# Mutating a nanobody against a pancreatic secretory trypsin inhibitor-like protein

A phenylalanine, set in a loop between an isoleucine and an aspartate, marked the site studied here on a pancreatic secretory trypsin inhibitor-like protein from Archosauria. The binder was a nanobody. All structures, and all verdicts on whether binding rose, fell or held, came from computation rather than measurement.

Target sequence: MKATVLFLLLSLALCCYQGNAETGGAAGRGTEATCGNYNLRKGCTKIFDPICGTDNLLYGNECLLCFQNLQRNTNVRIKNRGMC

Starting nanobody: QVQLVESGGRLVQTGGSLRLSCAASGDTDSIDAMGWFRQAPGKEREFVAAIDLSRGRTYYADSVAGRFTISRDNAKNTVALQMNSLKPEDTAIYYCAAYRFDIWTPTLPYWGQGTQVTVSS

Folding the sequences together gives this model.
């Protein structure tokens, strides 16, 4: 895992808790994913627990959304948990 | 690659029932979920129902909950959509979708060709 990603994951543990409390952002922006719970260098499980992103794309689970944000340098958030 | 073939779309009357089927072929061992979307003329394609092929958990759009049931036939990588209490608003082309998780690339669905459902007044 890159040192930068590890630092962000550690701070995200605190920020993701705050992010859950900060879900009052603009209605179309969604909720920040809790990415600190995942070891993204190891990859994601294949458990299907769908997330609809604010980009209106389906992610198979929250880990995959986090992984894709890291890989693509994007900030897709959770529009809703479940199918789009 | 994965191929999806829908069948079962036809004309039915309001209040009627219809069963759609979608068969997957090709590289089907890696399909993680399958579902149905629909598109009425002049509208965006919208989600209808989905099923997790490993655990069997189902998902429904609010507009069809309680009326539609998605199910799977494990032996053939086939999913079905049982559509009851049909309304004219259910008129659309129904598309089968299949999802494969790839932990290194974005999850993109495979789509079928669509099957027309028409619900008359």
């Amino acid at each position: 895992m890159k040192a930068t990603v590890l630092f962000l994951l550690l701070s995200l543990a605190l920020c993701c808790y705050q992010g859950n409390a900060e879900t009052g952002g603009a209605a179309g922006r969604g909720t920040e994913a809790t990415c600190g719970n995942y070891n993204l260098r190891k990859g994601c499980t294949k458990i299907f627990d769908p997330i609809c992103g604010t980009d209106n794309l389906l992610y198979g689970n929250e880990c995959l959304l986090c992984f894709q944000n890291l890989q693509r340098n994007t900030n897709v958030r959770i529009k809703n948990r479940g199918m789009c | 690659q994965v191929q999806l073939v829908e069948s079962g779309g036809r004309l039915v009357q309001t209040g009627g029932s219809l069963r759609l089927s979608c068969a997957a072929s090709g590289d089907t061992d890696s399909i993680d979920a399958m579902g149905w979307f629909r598109q009425a003329p002049g509208k965006e394609r919208e989600f209808v129902a989905a099923i997790d092929l490993s655990r069997g958990r189902t998902y429904y759009a609010d507009s069809v909950a309680g009326r539609f049931t998605i199910s799977r036939d494990n032996a053939k990588n086939t999913v079905a959509l049982q559509m009851n209490s049909l309304k004219p608003e259910d008129t659309a082309i129904y598309y089968c979708a299949a999802y494969r998780f790839d932990i290194w690339t974005p999850t993109l669905p495979y789509w079928g060709q669509g099957t027309q459902v028409t619900v008359s007044s």

Residues were numbered sequentially along each chain, without an antibody numbering scheme. Each variant was built on the best design so far, called the template. The first template was the starting nanobody, which could not be placed on the target with confidence.

## I103L/W104Y/T105V

Computed binding went up sharply with the CDR3 mutations I103L/W104Y/T105V, and this variant became the template. A defined pose emerged: L103 lay against target G43, C44 and F67, Y104 met target F67 and Q71, and the backbones of L103 and V105 hydrogen-bonded to target Q68. Leucine and tyrosine plausibly suited the nonpolar ring of F67, though no single mutation could take the credit.

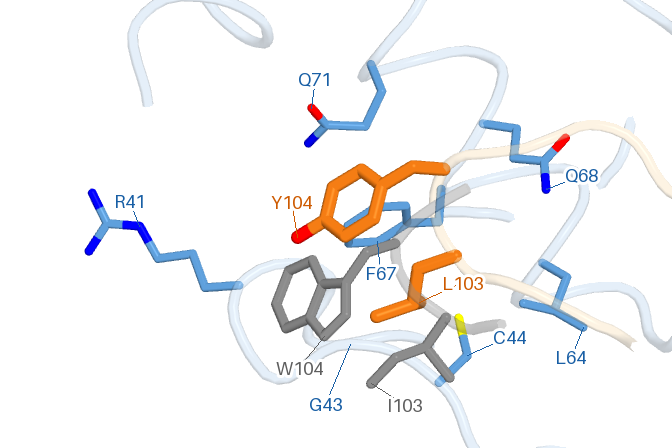
I103L/W104Y, with old side chains in gray, new ones in orange, and target residues including G43, C44, F67, Q68 and Q71 in blue. Each close-up shows one of several predicted models, with close polar atoms joined by dashes; the text follows the consensus of the predictions, so the two can differ.

## R55K/Y59R/L103P

R55K/Y59R/L103P ranked far worse than the template, and its pose was unreliable. In CDR2, R55 had rested on target I47, while binder Y59 had touched target F48 and P50 and hydrogen-bonded to the F48 backbone. Proline, which restricts the backbone and lacks an amide hydrogen, may also have distorted CDR3 beside target Q68.

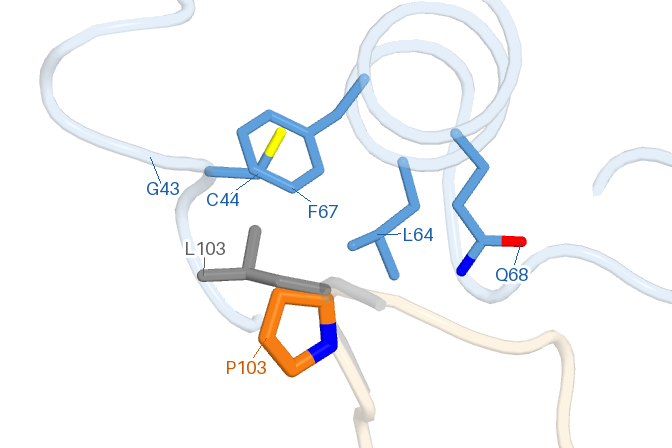
L103P beside target G43, C44, L64, F67 and Q68.

## L103I/Y104S/V105T

Predicted binding was greatly reduced by L103I/Y104S/V105T. The variant restored the starting residues at 103 and 105 and removed the ring that had covered target F67 and Q71. Like the starting nanobody, it had no dependable placement.

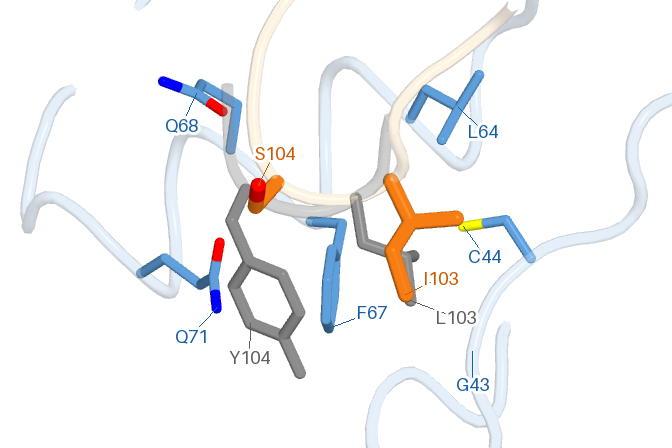
L103I/Y104S with target G43, C44, F67, Q68 and Q71.

## A33V/R55L/L103V

With A33V/R55L/L103V, computed binding went down steeply. V33 still met target F48, but L55 lost target I47, and V103 touched target L64 and F67 without reaching G43 or C44. Valine may have been too short to span that patch. The hydrogen bond from binder D52 to the target F48 backbone also disappeared.

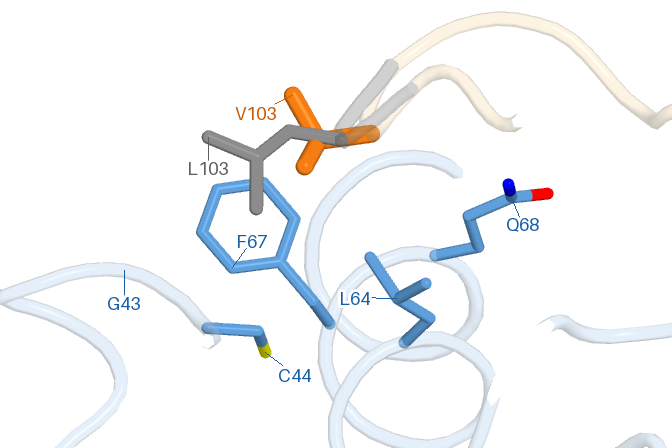
L103V among target G43, C44, L64 and F67.

## D52I/Y104E

The D52I/Y104E variant ranked far worse and could not be positioned reliably. An isoleucine side chain could not reproduce the hydrogen bond from D52 to the target F48 backbone, and glutamate brought a charge where a ring had faced target F67. Either could have accounted for the loss.

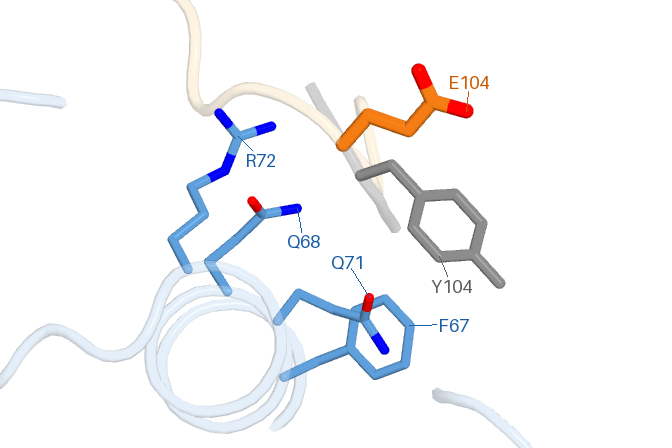
Y104E near target F67, Q68, Q71 and R72.

## D32I/R57K/P109F

Predicted binding was improved by D32I/R57K/P109F, which became the template. In CDR1, D32 had touched only target K46, whereas I32 also reached I47 and F48. In CDR3, F109 found target L58, where proline had made no lasting contact. K57 gave up the arginine's faint contact with target D49.

The pose shifted, bringing binder Y99 onto target F48 and G60, while binder R55 replaced D52 and Y59 in hydrogen bonding to the F48 backbone. The added nonpolar contact may have driven the gain.

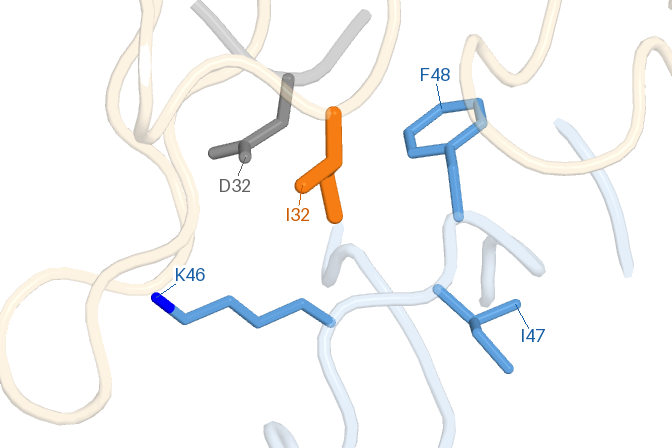
D32I beside target K46, I47 and F48.

## Y59D/F109R

Y59D/F109R sent computed binding far down. Binder Y59 had lain against target F48, P50 and M83, and F109 against target L58, but neither replacement kept a stable contact. Charged side chains were probably poor substitutes for rings on these nonpolar surfaces.

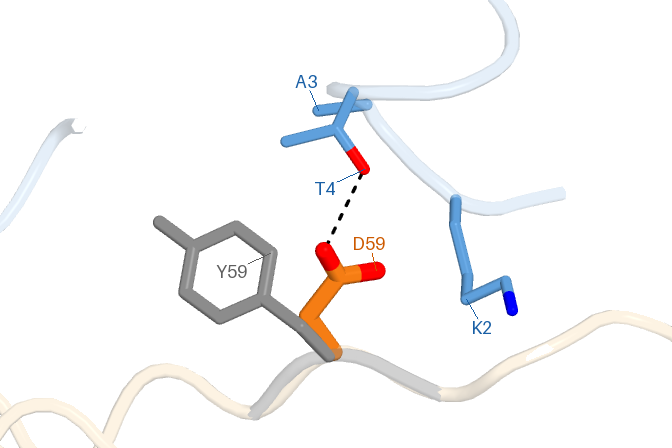
Y59D, with the old binder laid onto the new pose and target K2, A3 and T4 drawn.

## I32D/Y99M

I32D/Y99M ranked better and was carried forward as the template. The restored D32 touched only target K46, and M99 in CDR3 merely grazed target F48, L58 and M83, losing the tyrosine's hydrogen bond to the target G60 backbone.

These local losses did not explain the gain, but the pose moved again. Binder A50 returned to target F48, binder Y59 regained its hydrogen bond there, and the F101 backbone bonded to target K46. The benefit may therefore have come from better seating of other residues.

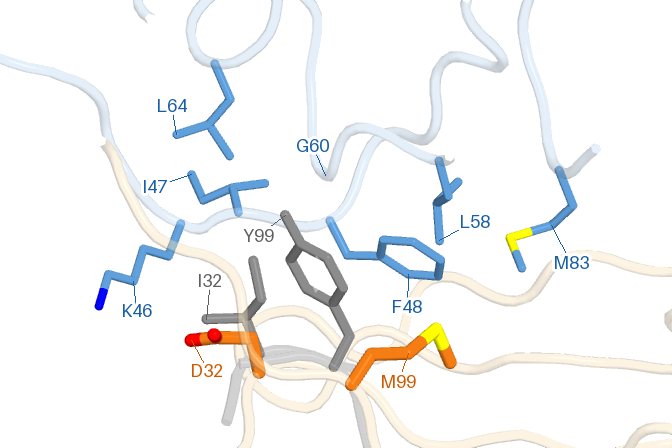
I32D/Y99M with target K46, I47, F48, L58, G60 and M83.

## L103I/Y104S

On the new template, L103I/Y104S strongly reduced predicted binding. I103 kept target G43 and F67 but traded C44 for L64. S104 made a backbone hydrogen bond to target R72 while abandoning F67 and Q71. That bond apparently could not offset the missing ring and the altered branching at 103.

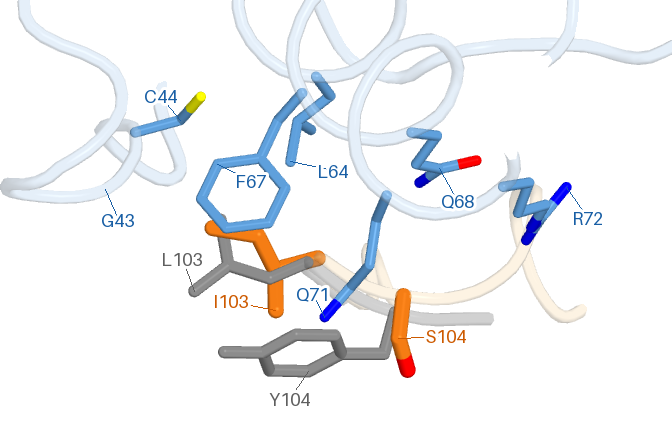
L103I/Y104S among target G43, C44, L64, F67, Q71 and R72.

## D32Q/M99S/V105K

A large drop in computed binding followed D32Q/M99S/V105K. Q32 gained hydrogen bonds to the backbone of target K46 and I47, S99 only brushed target F48, and K105 preserved the backbone bond to target Q68. However, binder A50 and F101 both came away from F48, suggesting that new polar contacts did not repay uncovering this ring.

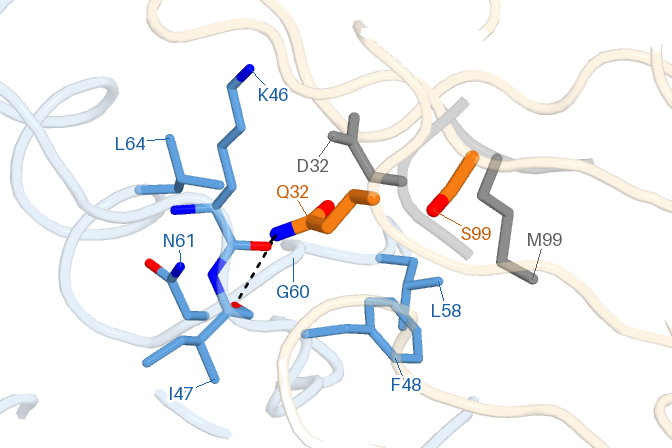
D32Q/M99S near target K46, I47, F48, L58 and G60.

## D32E/Y59A/T107V

D32E/Y59A/T107V ranked far below the template, with no trustworthy pose. Binder T107 had touched target L58 and hydrogen-bonded to its backbone, and valine offered a similar shape without the hydroxyl. Alanine also removed the tyrosine beside target F48 and P50, and glutamate lengthened the side chain at target K46, so the cause could not be isolated.

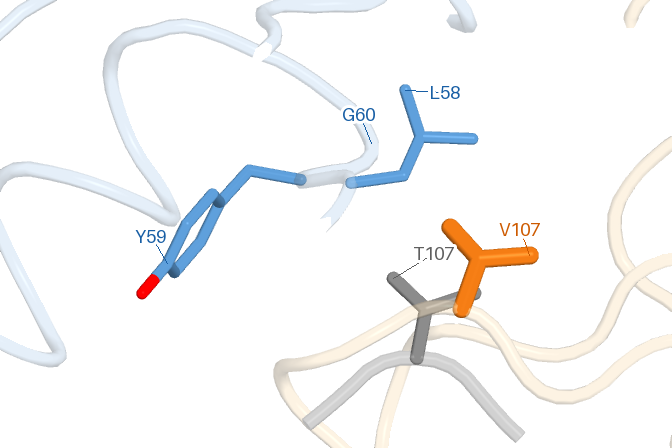
T107V beside target L58, Y59 and G60.

## S54G/Y59W/Y104F

Predicted binding was much reduced with S54G/Y59W/Y104F. G54 lost only a glancing contact with target I47, and F104 retained target F67 and Q71. W59 lay against target F48, D49 and P50 but lacked the tyrosine's hydrogen bond to the F48 backbone. That bond may have mattered, as may the hydroxyl at 104 or the flexibility added by glycine.

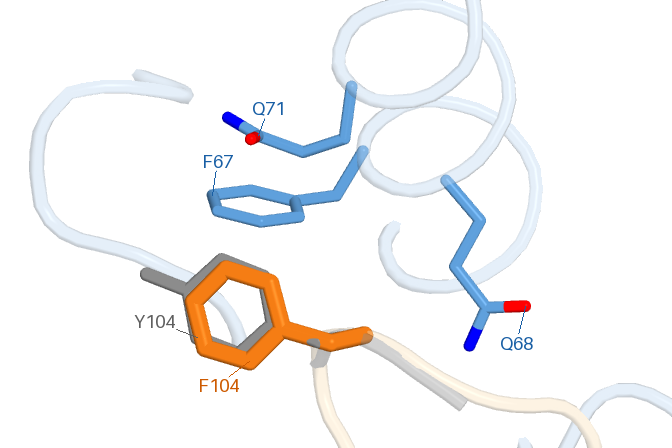
Y104F with target F67, Q68 and Q71, the old binder laid onto the new pose.

## D32Q/L103I/Y104I

For D32Q/L103I/Y104I, computed binding went down markedly. Q32 stayed on target K46, but I103 kept only target F67, and I104 exchanged its side-chain contacts for a backbone bond to target R72. Binder F101 also lost K46. Hydrophobicity alone seemed insufficient at 103 and 104, where shape probably counted too.

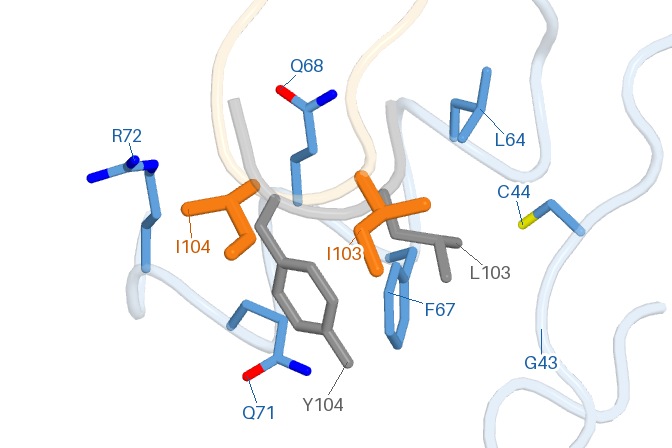
L103I/Y104I among target G43, C44, F67, Q71 and R72.

## D32P/A50G/R55Y

The variant carrying D32P/A50G/R55Y ranked much worse. Y55 maintained the contact with target I47, but P32 only skimmed target K46 and F48, and G50 lacked the methyl group that had met F48. Backbone hydrogen bonds from binder F101 to target K46 and from V105 to target Q68 vanished, suggesting that the disturbance spread into CDR3.

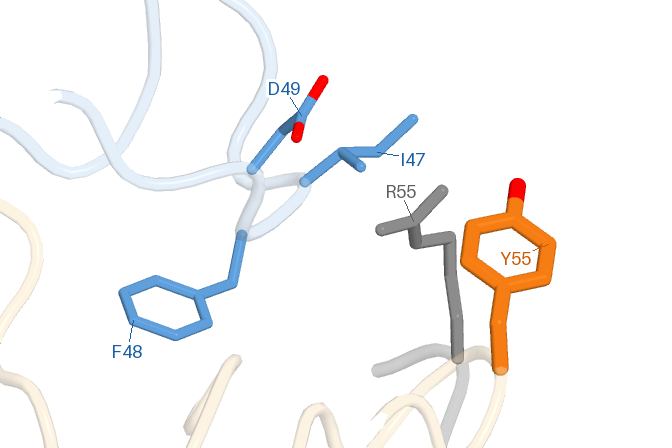
R55Y beside target I47, F48 and D49.

## D102I/L103Y/Y104S

D102I/L103Y/Y104S reduced predicted binding. I102 kept the backbone bond to target Q68, and Y103 preserved the leucine's contacts while adding a hydrogen bond to the target C44 backbone. S104 again left target F67 and Q71. The setback was milder than with L103I/Y104S, perhaps because Y103 still filled its patch.

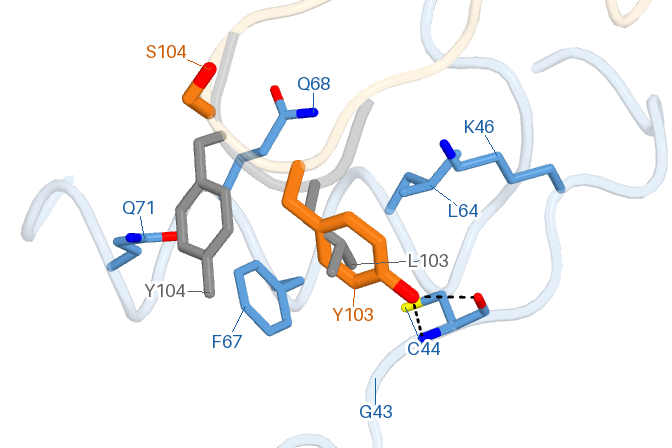
L103Y/Y104S with target G43, C44, F67, Q68 and Q71.

## R100M/F109K

Computed binding fell a long way with R100M/F109K. Neither residue at 100 had a persistent target contact, while K109 lost the phenylalanine's hold on target L58. A new salt bridge between binder D32 and target K46 did not rescue the variant. Losing the ring was the likeliest cause, although an indirect effect of M100 remained possible.

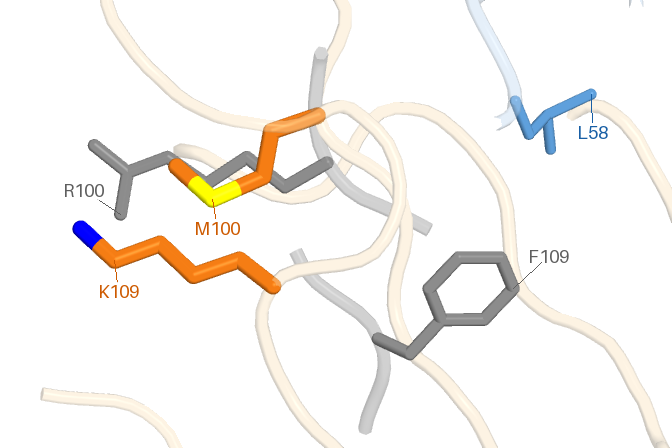
R100M/F109K with target L58.

## D32K/D52E/D102G

D32K/D52E/D102G ranked far worse, and its placement was uncertain. Lysine put a positive charge at the position that had faced target K46, and glutamate lengthened a side chain that had bonded to the target F48 backbone. Glycine may have loosened CDR3 where its backbone had engaged target Q68.

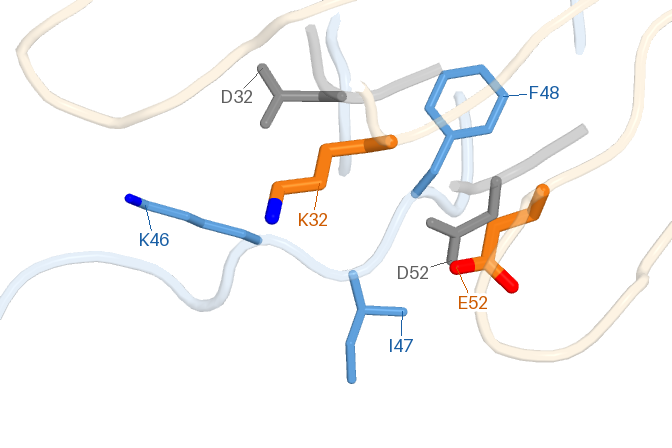
D32K/D52E near target K46, I47 and F48.

## A33M/F101V/P106S

Predicted binding was severely reduced by A33M/F101V/P106S, and no convincing pose remained. Binder F101 had spanned target K46, F48, G60 and L64, and P106 had rested on target L57 and R72. Valine probably left a gap, serine may have relaxed the loop, and methionine may have crowded F48 where A33 had fitted.

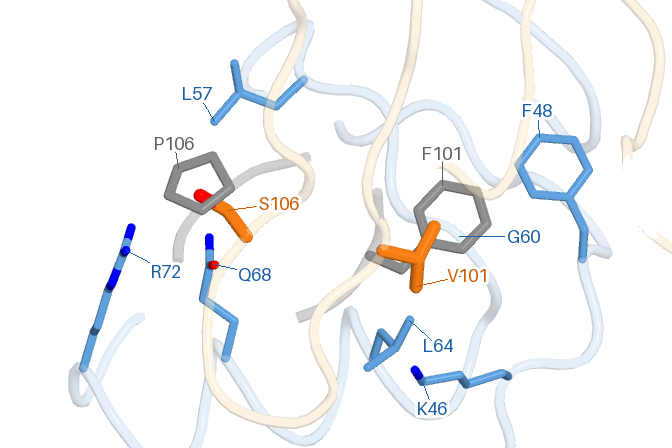
F101V/P106S among target K46, F48, L57, G60, L64 and R72.

## A50V/F109V

A50V/F109V took computed binding far below that of the template. V50 touched target M83 as well as F48, but V109 failed to reach target L58. Binder F101 lost target K46, which formed a salt bridge with D32. As with arginine and lysine at 109, losing L58 accompanied a poor result, though none of these mutations was tested alone.

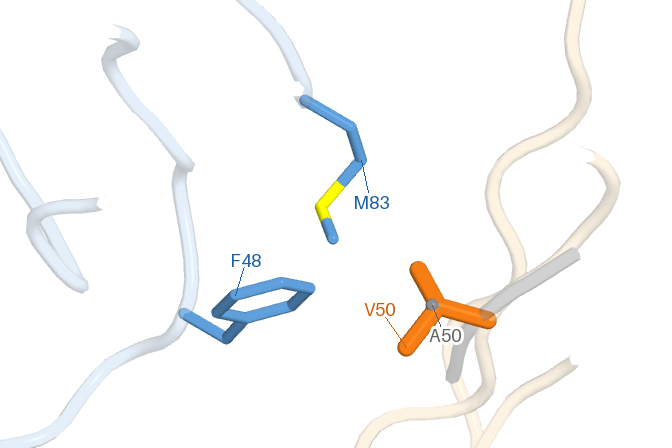
A50V beside target F48 and M83.

## R57K/Y99M/I103L/W104Y/T105V/P109F

The best design overall was the template produced by I32D/Y99M. It differed from the start by R57K/Y99M/I103L/W104Y/T105V/P109F, ranked far better, and had a confidently predicted interface.

Final nanobody: QVQLVESGGRLVQTGGSLRLSCAASGDTDSIDAMGWFRQAPGKEREFVAAIDLSRGKTYYADSVAGRFTISRDNAKNTVALQMNSLKPEDTAIYYCAAMRFDLYVPTLFYWGQGTQVTVSS

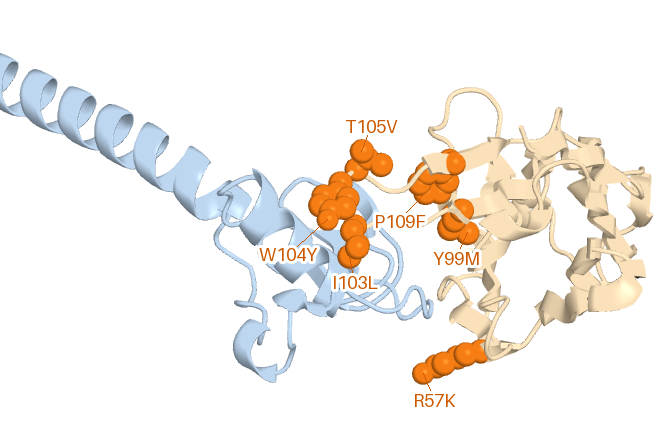
The final complex, with the target in pale blue, the binder in pale orange and side chains that differ from the start as orange spheres.

## What the target wanted from a binder

The predictions favored close enclosure of target F48, with small side chains at binder 33 and 50, aromatic rings at 59 and 101, and hydrogen bonds from binder D52 and Y59 to the F48 backbone. Alongside, binder D32 and R55 met target K46 and I47.

At the target helix, they favored leucine at binder 103, bridging target F67 to G43 and C44, and tyrosine at 104 over target F67 and Q71, with the CDR3 backbone bonded to target Q68. Along the target strand, they favored binder P106 against L57, the T107 hydroxyl at the L58 backbone, and a large nonpolar ring at 109 on L58.

The changes to avoid, by these predictions, were replacing interface rings with small or charged residues, putting a beta-branched residue or proline at 103, and removing side-chain groups that bonded to the target backbone. Because every variant combined mutations, these preferences remained inferences about individual positions.